Biochemist: A phenylalanine ends the chain of our target, centromere protein X from Thripinae, and a 65-residue minibinder is modelled resting against it.

The target is: MNAKDDVSDIKSSVKLEAVKQIVRLQFKDGKTKIGDDAVRLVGEVVQLLIVEAAARSCNQALLCGQSVVEMEHVEKVLPKLLLDF

The starting binder is: SNEEMRRHIERLRSLGKELAEEAGRIESKEDPSEDDIEFAKSLADLAKILFRKAGTLAEELAARQ

Predicted starting complex, target first:
Amino acid sequence: MNAKDDVSDIKSSVKLEAVKQIVRLQFKDGKTKIGDDAVRLVGEVVQLLIVEAAARSCNQALLCGQSVVEMEHVEKVLPKLLLDF
Amino acid sequence: SNEEMRRHIERLRSLGKELAEEAGRIESKEDPSEDDIEFAKSLADLAKILFRKAGTLAEELAARQ
């Protein structure tokens, strides 16, 4: 499997529970509960961000004449992605 | 492709609509907590970001034609 497939597999099985736990960390009242629909929606937004970051990183590598995405490509695209998204 | 772009725009708008609806449901709870209100605001802000992105892409698509 390539790197994109590995990320998608992880997101499919672990991501929603990870999303739920990360969101719960933001709550000041430990008894506040998150609805399943809200968790799913946040997960879909996170997936969109990850897919977009991967796509921009691949494009960056190609512009540099490379066939493998390296950390330098991710680091180049991430600031603008976070501002634009 | 243009068709893929149109589908992406619709996905963003659909997700934005669901986020805004979920935010409204949370704020309409009987006795929402401070955390509920802050979370609902975050969902509404995400919806606005997705709608803005969809609008930008729609303008770009229109410019291609």

Structural biologist: That is target Phe85, which meets the binder's second helix. The first helix lies along target Leu41, Val45 and Leu48. All the structures and outcomes here are computed predictions, untested by experiment.

Biochemist: Binder Glu18 forms a salt bridge with target Arg40 and leans on target Leu41, while binder Gly55 has no steady contact. Would Glu18 to Lys with Gly55 to Ser make binding worse or better?

Structural biologist: Worse, by prediction, so the starting binder remains the working design. Lys18 still reaches Leu41, but the salt bridge is gone, and Ser55 stays out of contact. The charge reversal beside an arginine is the likelier cause.

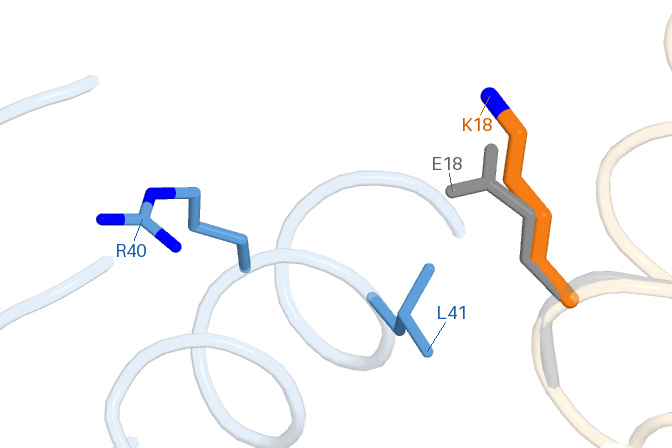
Binder Glu18 to Lys beside target Arg40 and Leu41, with the old side chain gray, the new one orange and target residues blue. Throughout, dashed lines are the polar contacts of just the one model drawn; only those that persist from model to model count as bonds in the text.

Biochemist: In the binder's loop, Lys29 has no lasting partner and Ser33 hydrogen-bonds to target Thr32. What would you expect from Lys29 to Arg with Ser33 to Thr?

Structural biologist: Expect roughly unchanged binding, and neither is kept. Thr33 makes the same hydrogen bond, Arg29 stays free, and binder Glu38 gains a salt bridge to target Lys28. Both substitutions conserve their chemistry, which probably explains the tie.

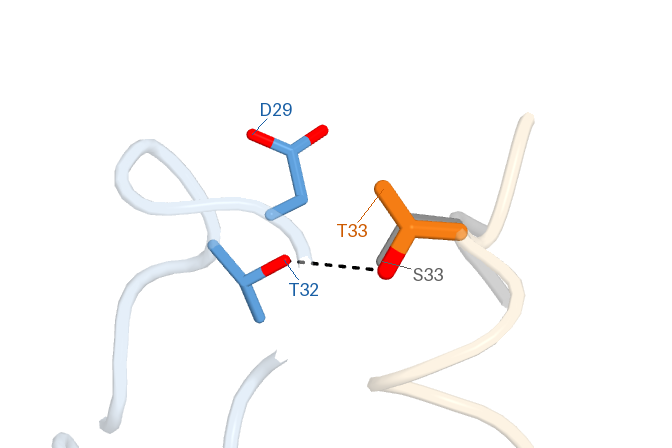
Binder Ser33 to Thr beside target Asp29 and Thr32.

Biochemist: Binder Glu18 pairs with target Arg40 and, like binder Leu19, touches target Leu41. Binder Leu43 grazes target Ala38 and Val42. Are Glu18 to Asp, Leu19 to Arg and Leu43 to Val together bad news?

Structural biologist: Yes, predicted binding suffers badly, and the mutant has no reliable placement on the target. Putting arginine's charge against a hydrophobic surface is a plausible cause, though the two shortened side chains could contribute.

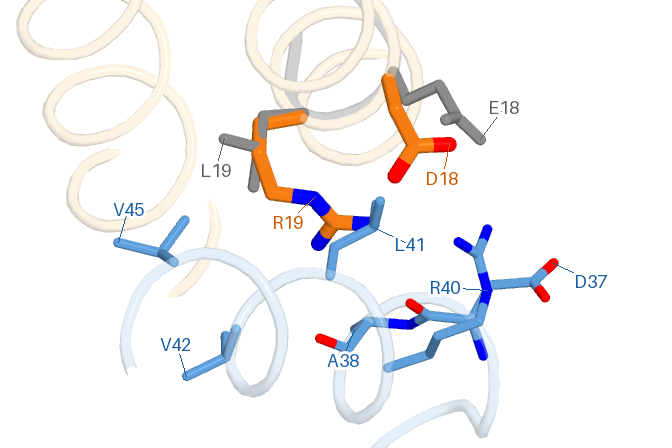
Binder Leu19 to Arg and Glu18 to Asp near target Arg40, Leu41 and Val42.

Biochemist: In the binder's second helix, Asp36 brushes target Thr32 and Lys33, and Lys53 sits near the like charge of target Arg56. Sort Asp36 to Ser with Lys53 to Arg: stronger binder, weaker binder or no change?

Structural biologist: Stronger binder, as modelled, and both enter the working design. Ser36 only brushes Thr32. Arg53 remains near Arg56 but forms a salt bridge with target Glu52 and lies against target Phe85. Elsewhere, binder Leu12 meets target Leu48, binder Glu38 pairs with target Lys28, and binder Arg52 hydrogen-bonds to the Phe85 backbone, while binder Ser33 loses its hydrogen bond. Arginine's broad, flat tip may suit the aromatic neighbour, but the substitutions share the credit.

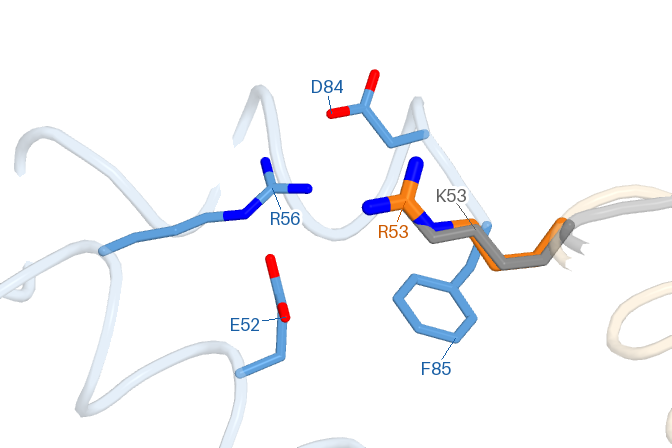
Binder Lys53 to Arg among target Glu52, Arg56, Asp84 and Phe85.

Biochemist: Binder Glu22 rests on target Ala38 and Leu41, close to the negative target Asp37, and binder Leu46 skims target Val45. Would Glu22 to Arg with Leu46 to Ala be worse or better?

Structural biologist: Far worse in the prediction, with no dependable binding position. Arginine looks complementary to Asp37, but its bulk may disturb the packing, and alanine removes hydrophobic surface.

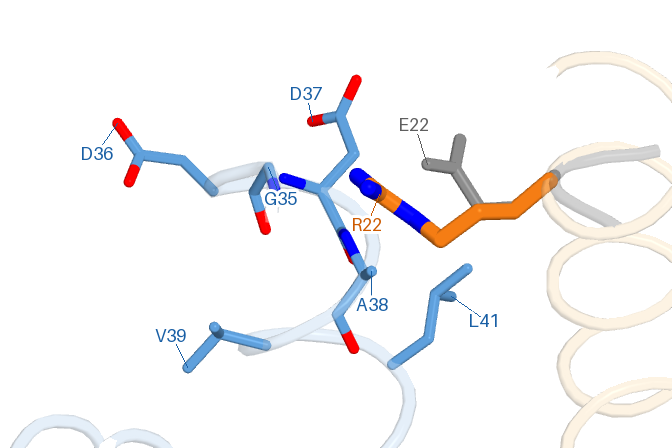
Binder Glu22 to Arg near target Asp37, Ala38 and Leu41.

Biochemist: Binder Ser33 now hardly reaches target Thr32, while binder Arg53 engages target Glu52 and Phe85. What should I expect from Ser33 to Ala with Arg53 to Ser?

Structural biologist: Expect much weaker binding, with the complex left uncertain. Serine is too short to replace arginine's contacts, so I suspect position 53, although it doesn't change alone.

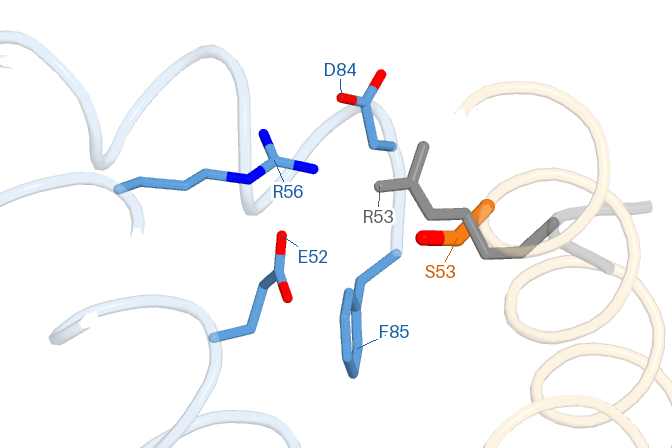
Binder Arg53 to Ser among target Glu52, Arg56, Asp84 and Phe85.

Biochemist: Binder Asp35 nestles against target Phe27, Lys28 and Thr32, hydrogen-bonding to Thr32 and the backbone of target Lys28 and Asp29. Is Asp35 to Glu bad news, combined with Glu22 to Arg over target Ala38 and Leu41?

Structural biologist: Yes, predicted binding falls steeply, and no convincing arrangement emerges. An extra methylene could misalign the carboxylate in that target loop, but Arg22 also appears in an earlier losing mutant.

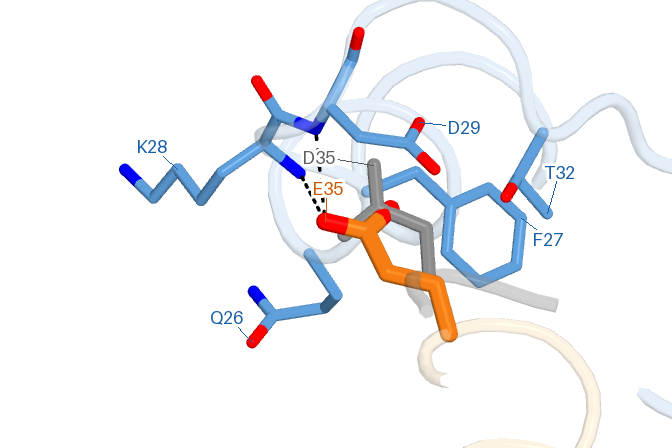
Binder Asp35 to Glu beside target Phe27, Lys28, Asp29 and Thr32.

Biochemist: Binder Arg11 now grazes target Glu44 and Gln47. Binder Phe39 contacts target Val23, Phe27, Ile34, Ala38 and Val42, and binder Ile49 touches target Phe85. Where do you sort Arg11 to Tyr, Phe39 to Leu and Ile49 to Met: stronger, weaker or unchanged?

Structural biologist: Stronger, by prediction, and all three join the working design. Tyr11 hydrogen-bonds to Glu44, Met49 stays on Phe85, and Leu39 retains only Ile34, while binder Leu46 settles onto target Val45. Perhaps the smaller leucine lets the helix seat differently, but the other substitutions could instead be offsetting its lost contacts.

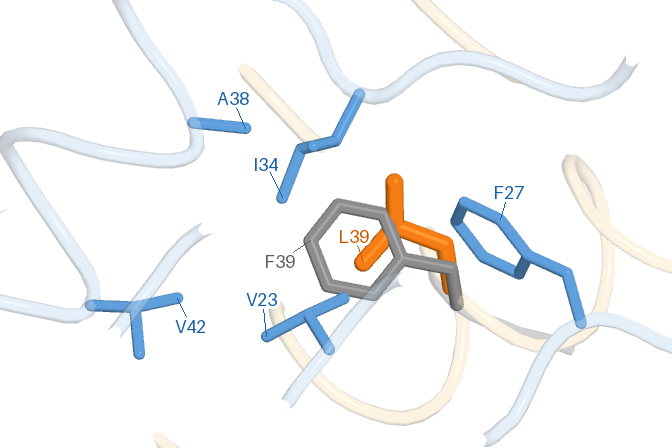
Binder Phe39 to Leu among target Val23, Phe27, Ile34, Ala38 and Val42.

Biochemist: Binder Tyr11 bonds to target Glu44, binder Asp35 holds the target loop, and binder Arg53 now lies on target Asp84 and Phe85. Would Tyr11 to Lys, Asp35 to Glu and Arg53 to Lys be worse or better?

Structural biologist: Much worse, as computed. Lys11 trades the hydrogen bond for contact with target Leu48, which binder Leu12 loses. Lys53 gives up the packing but stays near target Arg56. Glu35 keeps the backbone bonds, loses the bond to target Thr32 and approaches the negative target Asp29. Binder Leu39 gains target Phe27, but lost contacts and repulsion probably outweigh that.

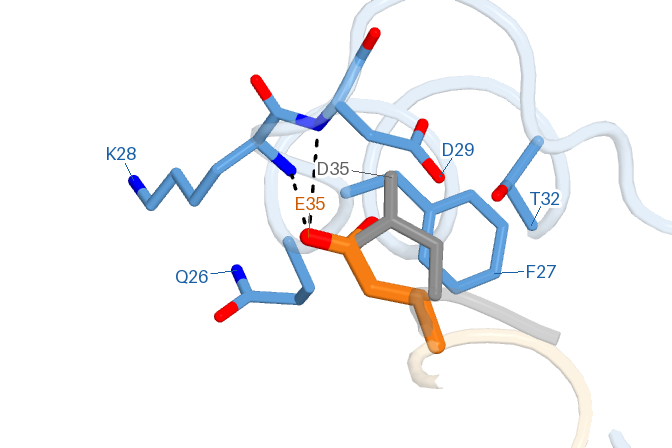
Binder Asp35 to Glu with target Gln26, Phe27, Lys28, Asp29 and Thr32.

Biochemist: Binder Leu12 touches target Leu48, binder Glu18 pairs with target Arg40, and binder Asp35 bonds to the loop. What would you expect from Leu12 to Tyr, Glu18 to Leu and Asp35 to Asn?

Structural biologist: Expect far weaker binding, without a trustworthy placement. Leucine cannot form the salt bridge, and asparagine swaps an acceptor oxygen for a donor group, which may suit the loop poorly.

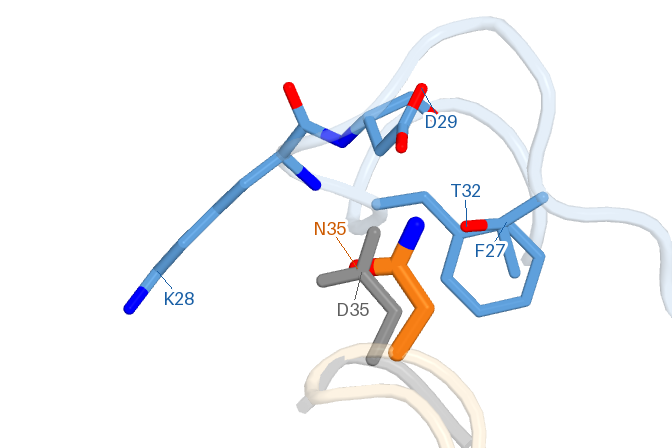
Binder Asp35 to Asn beside target Phe27, Lys28, Asp29 and Thr32.

Biochemist: Binder Glu22 lies on target Ala38 and Leu41, both nonpolar. Is Glu22 to Ile bad news, together with Asp35 to Glu at the target loop?

Structural biologist: Yes, modelled binding suffers greatly, and the binder's position is unresolved. Every mutant carrying Glu35 so far fares badly, suggesting that length matters there, though branched isoleucine may also fit poorly.

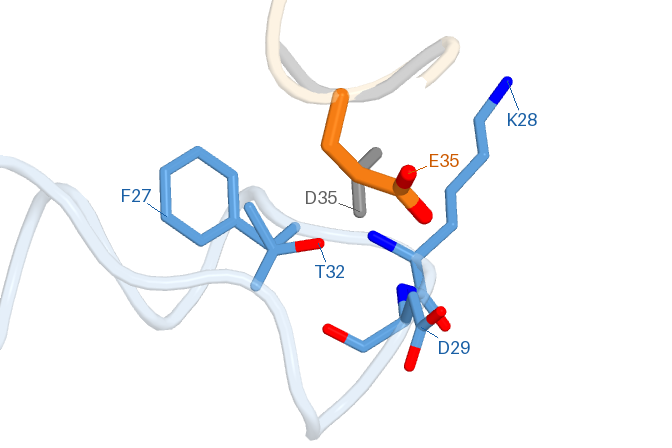
Binder Asp35 to Glu against target Phe27, Lys28, Asp29 and Thr32.

Biochemist: Binder Leu19 leans on target Leu41, and binder Asp35 bonds to the loop backbone. Is Leu19 to Trp with Asp35 to Tyr a stronger binder, a weaker one or no change?

Structural biologist: A far weaker one, in the prediction, with no clear docking. Both rings may crowd the interface, and tyrosine cannot reproduce a compact carboxylate's hydrogen bonds.

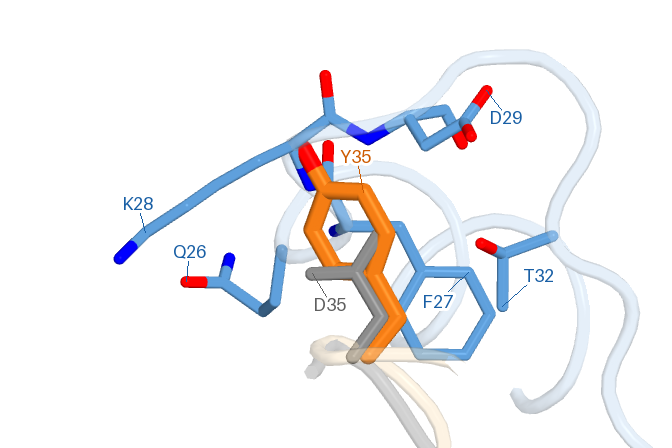
Binder Asp35 to Tyr near target Phe27, Lys28, Asp29 and Thr32.

Biochemist: On the binder's first helix, Leu15 sits against target Glu44 and Val45, and Glu22 against target Ala38 and Leu41. Would Leu15 to Tyr with Glu22 to Ser bind worse or better?

Structural biologist: Far worse, by prediction, and the new contacts can't be read reliably. Tyrosine may be too large between the helices, while serine probably leaves Leu41 less covered.

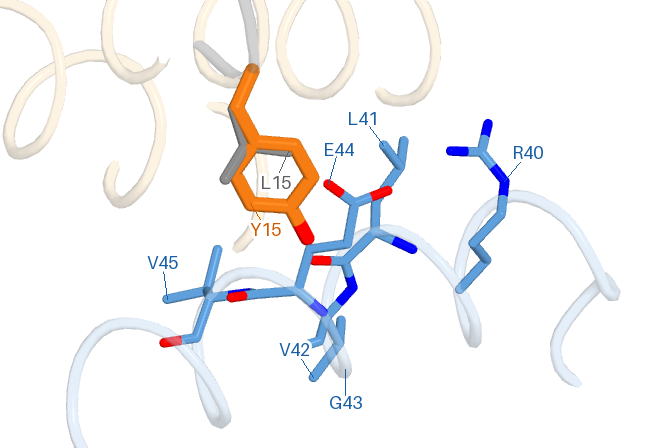
Binder Leu15 to Tyr near target Leu41, Glu44 and Val45.

Biochemist: Starting from those same contacts, what would you expect from Leu15 to Phe with Glu22 to Asp?

Structural biologist: Expect much weaker binding, again with no settled arrangement. Omitting the hydroxyl at 15 and keeping the charge at 22 brings no rescue, which points to shape or reach at one or both positions.

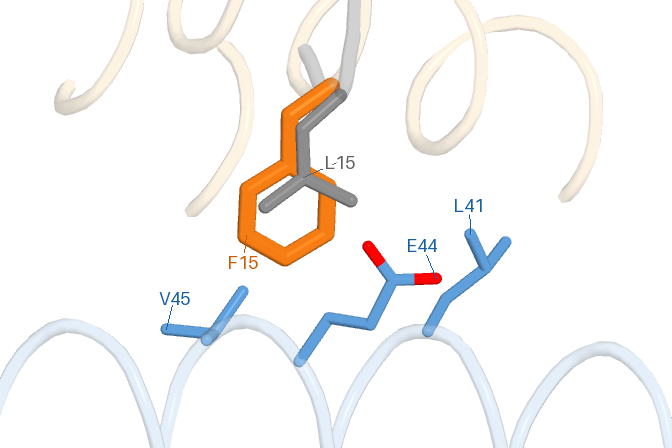
Binder Leu15 to Phe beside target Leu41, Glu44 and Val45.

Biochemist: Binder Leu12 rests on target Leu48, and binder Leu50 only skims target Val45, Leu48 and Phe85. Is Leu12 to Met with Leu50 to Ala bad news?

Structural biologist: Yes, predicted binding drops sharply. Met12 still touches Leu48, and Ala50 has no stable contact. Such small contact changes don't explain the drop, though Leu50 might support the binder's own packing.

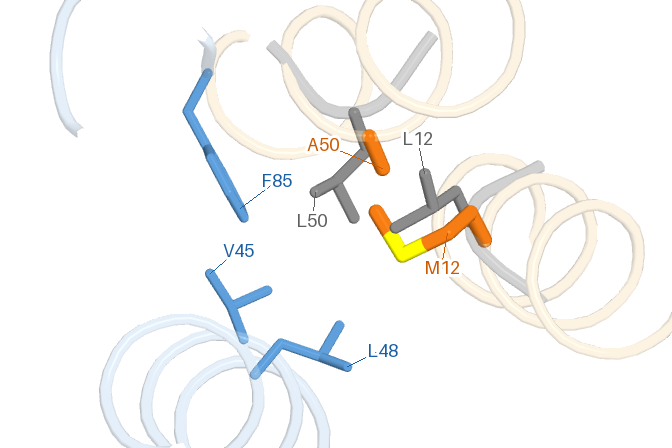
Binder Leu12 to Met and Leu50 to Ala near target Val45, Leu48 and Phe85.

Biochemist: Binder Glu38 currently has no steady partner, and binder Arg52 hydrogen-bonds to the backbone of target Phe85. Sort Glu38 to Gln with Arg52 to Glu: stronger, weaker or unchanged?

Structural biologist: Weaker, as modelled. Neither new residue holds on to the target. Glutamate cannot donate arginine's hydrogen bond, and the carboxylate ending the target chain may repel it.

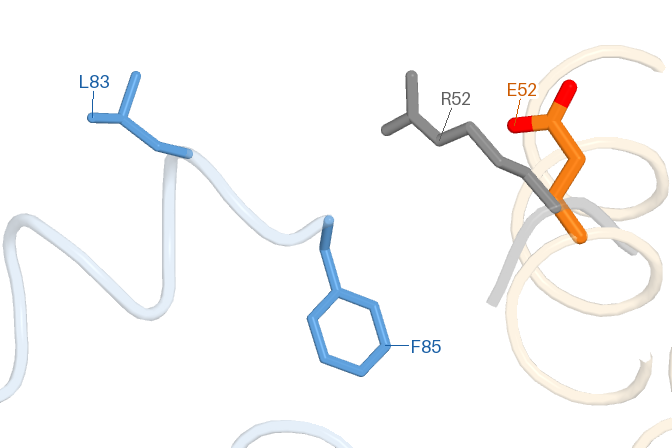
Binder Arg52 to Glu near target Leu83 and Phe85.

Biochemist: Binder Leu15 meets target Glu44 and Val45, binder Glu22 meets target Ala38 and Leu41, and binder Met49 meets target Phe85. Would Leu15 to Val, Glu22 to Gln and Met49 to Gln be worse or better?

Structural biologist: Much worse, as computed, with no credible complex. Valine shortens one hydrophobic contact and Gln49 makes another polar, so the loss need not come from position 22.

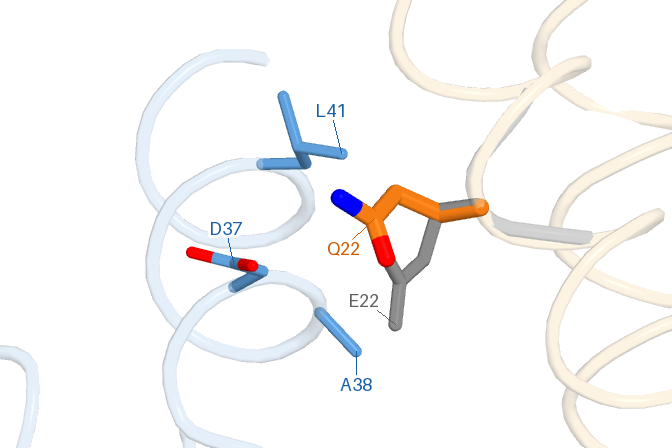
Binder Glu22 to Gln beside target Asp37, Ala38 and Leu41.

Biochemist: Binder Glu18 pairs with target Arg40, binder Leu50 skims the patch around target Val45, and binder Arg53 lies on target Asp84 and Phe85. What do you expect from Glu18 to Val, Leu50 to Asn and Arg53 to Tyr?

Structural biologist: Expect far weaker binding, with the placement in doubt. Removing the salt bridge, putting an amide among hydrophobic residues and replacing arginine could each contribute.

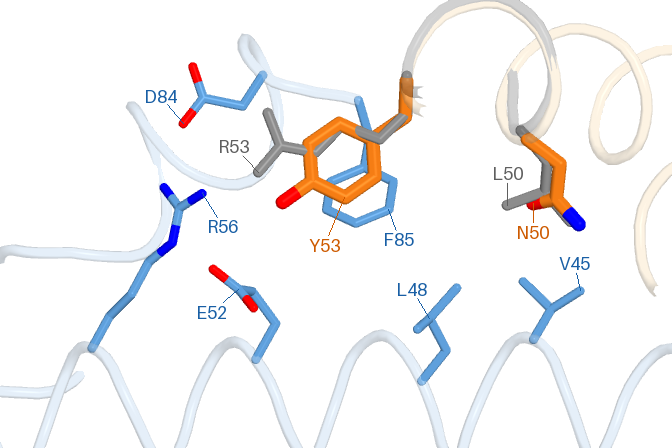
Binder Arg53 to Tyr and Leu50 to Asn near target Val45, Leu48, Asp84 and Phe85.

Biochemist: Binder Glu34 forms a salt bridge with target Lys28, while binder Glu22 and Arg53 rest on target Leu41 and Phe85 respectively. Are Glu22 to Ser, Glu34 to Asp and Arg53 to His bad news?

Structural biologist: Yes, predicted binding suffers heavily, and no position on the target is secure. All three side chains get shorter, so they may fail to reach their partners.

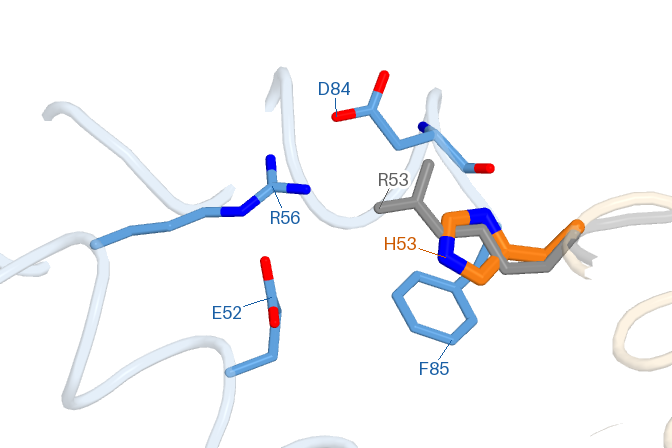
Binder Arg53 to His among target Glu52, Arg56, Asp84 and Phe85.

Biochemist: Which design is best overall?

Structural biologist: The one carrying Arg11 to Tyr, Asp36 to Ser, Phe39 to Leu, Ile49 to Met and Lys53 to Arg. It is predicted to bind far better than the start, with a confidently modelled interface.

Its sequence is: SNEEMRRHIEYLRSLGKELAEEAGRIESKEDPSEDSIELAKSLADLAKMLFRRAGTLAEELAARQ

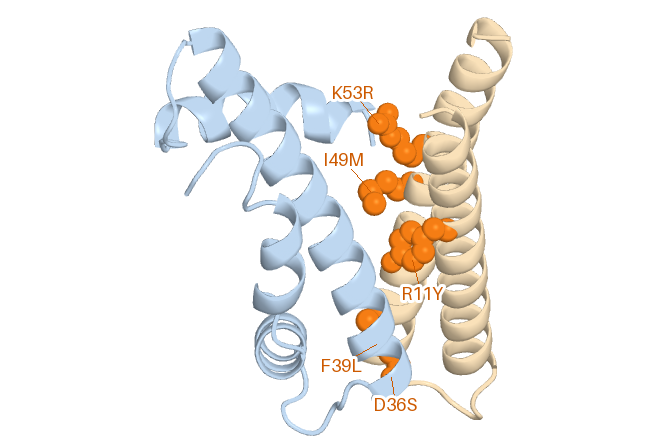
The final complex, with the target pale blue, the binder pale orange and side chains that differ from the start as orange spheres.

Biochemist: So what does this target want from a binder?

Structural biologist: The substitutions come in groups, so preferences at single positions are inferences. Along target Leu41, Val45 and Leu48, the predictions favor binder leucines at 12, 15, 19, 46 and 50, with another at 39 on target Ile34. Beside them, binder Tyr11 bonds to target Glu44, binder Glu18 pairs with target Arg40, and glutamate stays at 22 despite nearby target Asp37.

At the target loop, they favor a short carboxylate, binder Asp35, with binder Glu34 reaching target Lys28. Around target Phe85, they favor a hydrophobic side chain at binder position 49 and arginines at 52 and 53. They argue against aromatic rings at 15, 19 or 35, charge reversals at 18, 22 or 52, and shorter side chains at 50 or 53.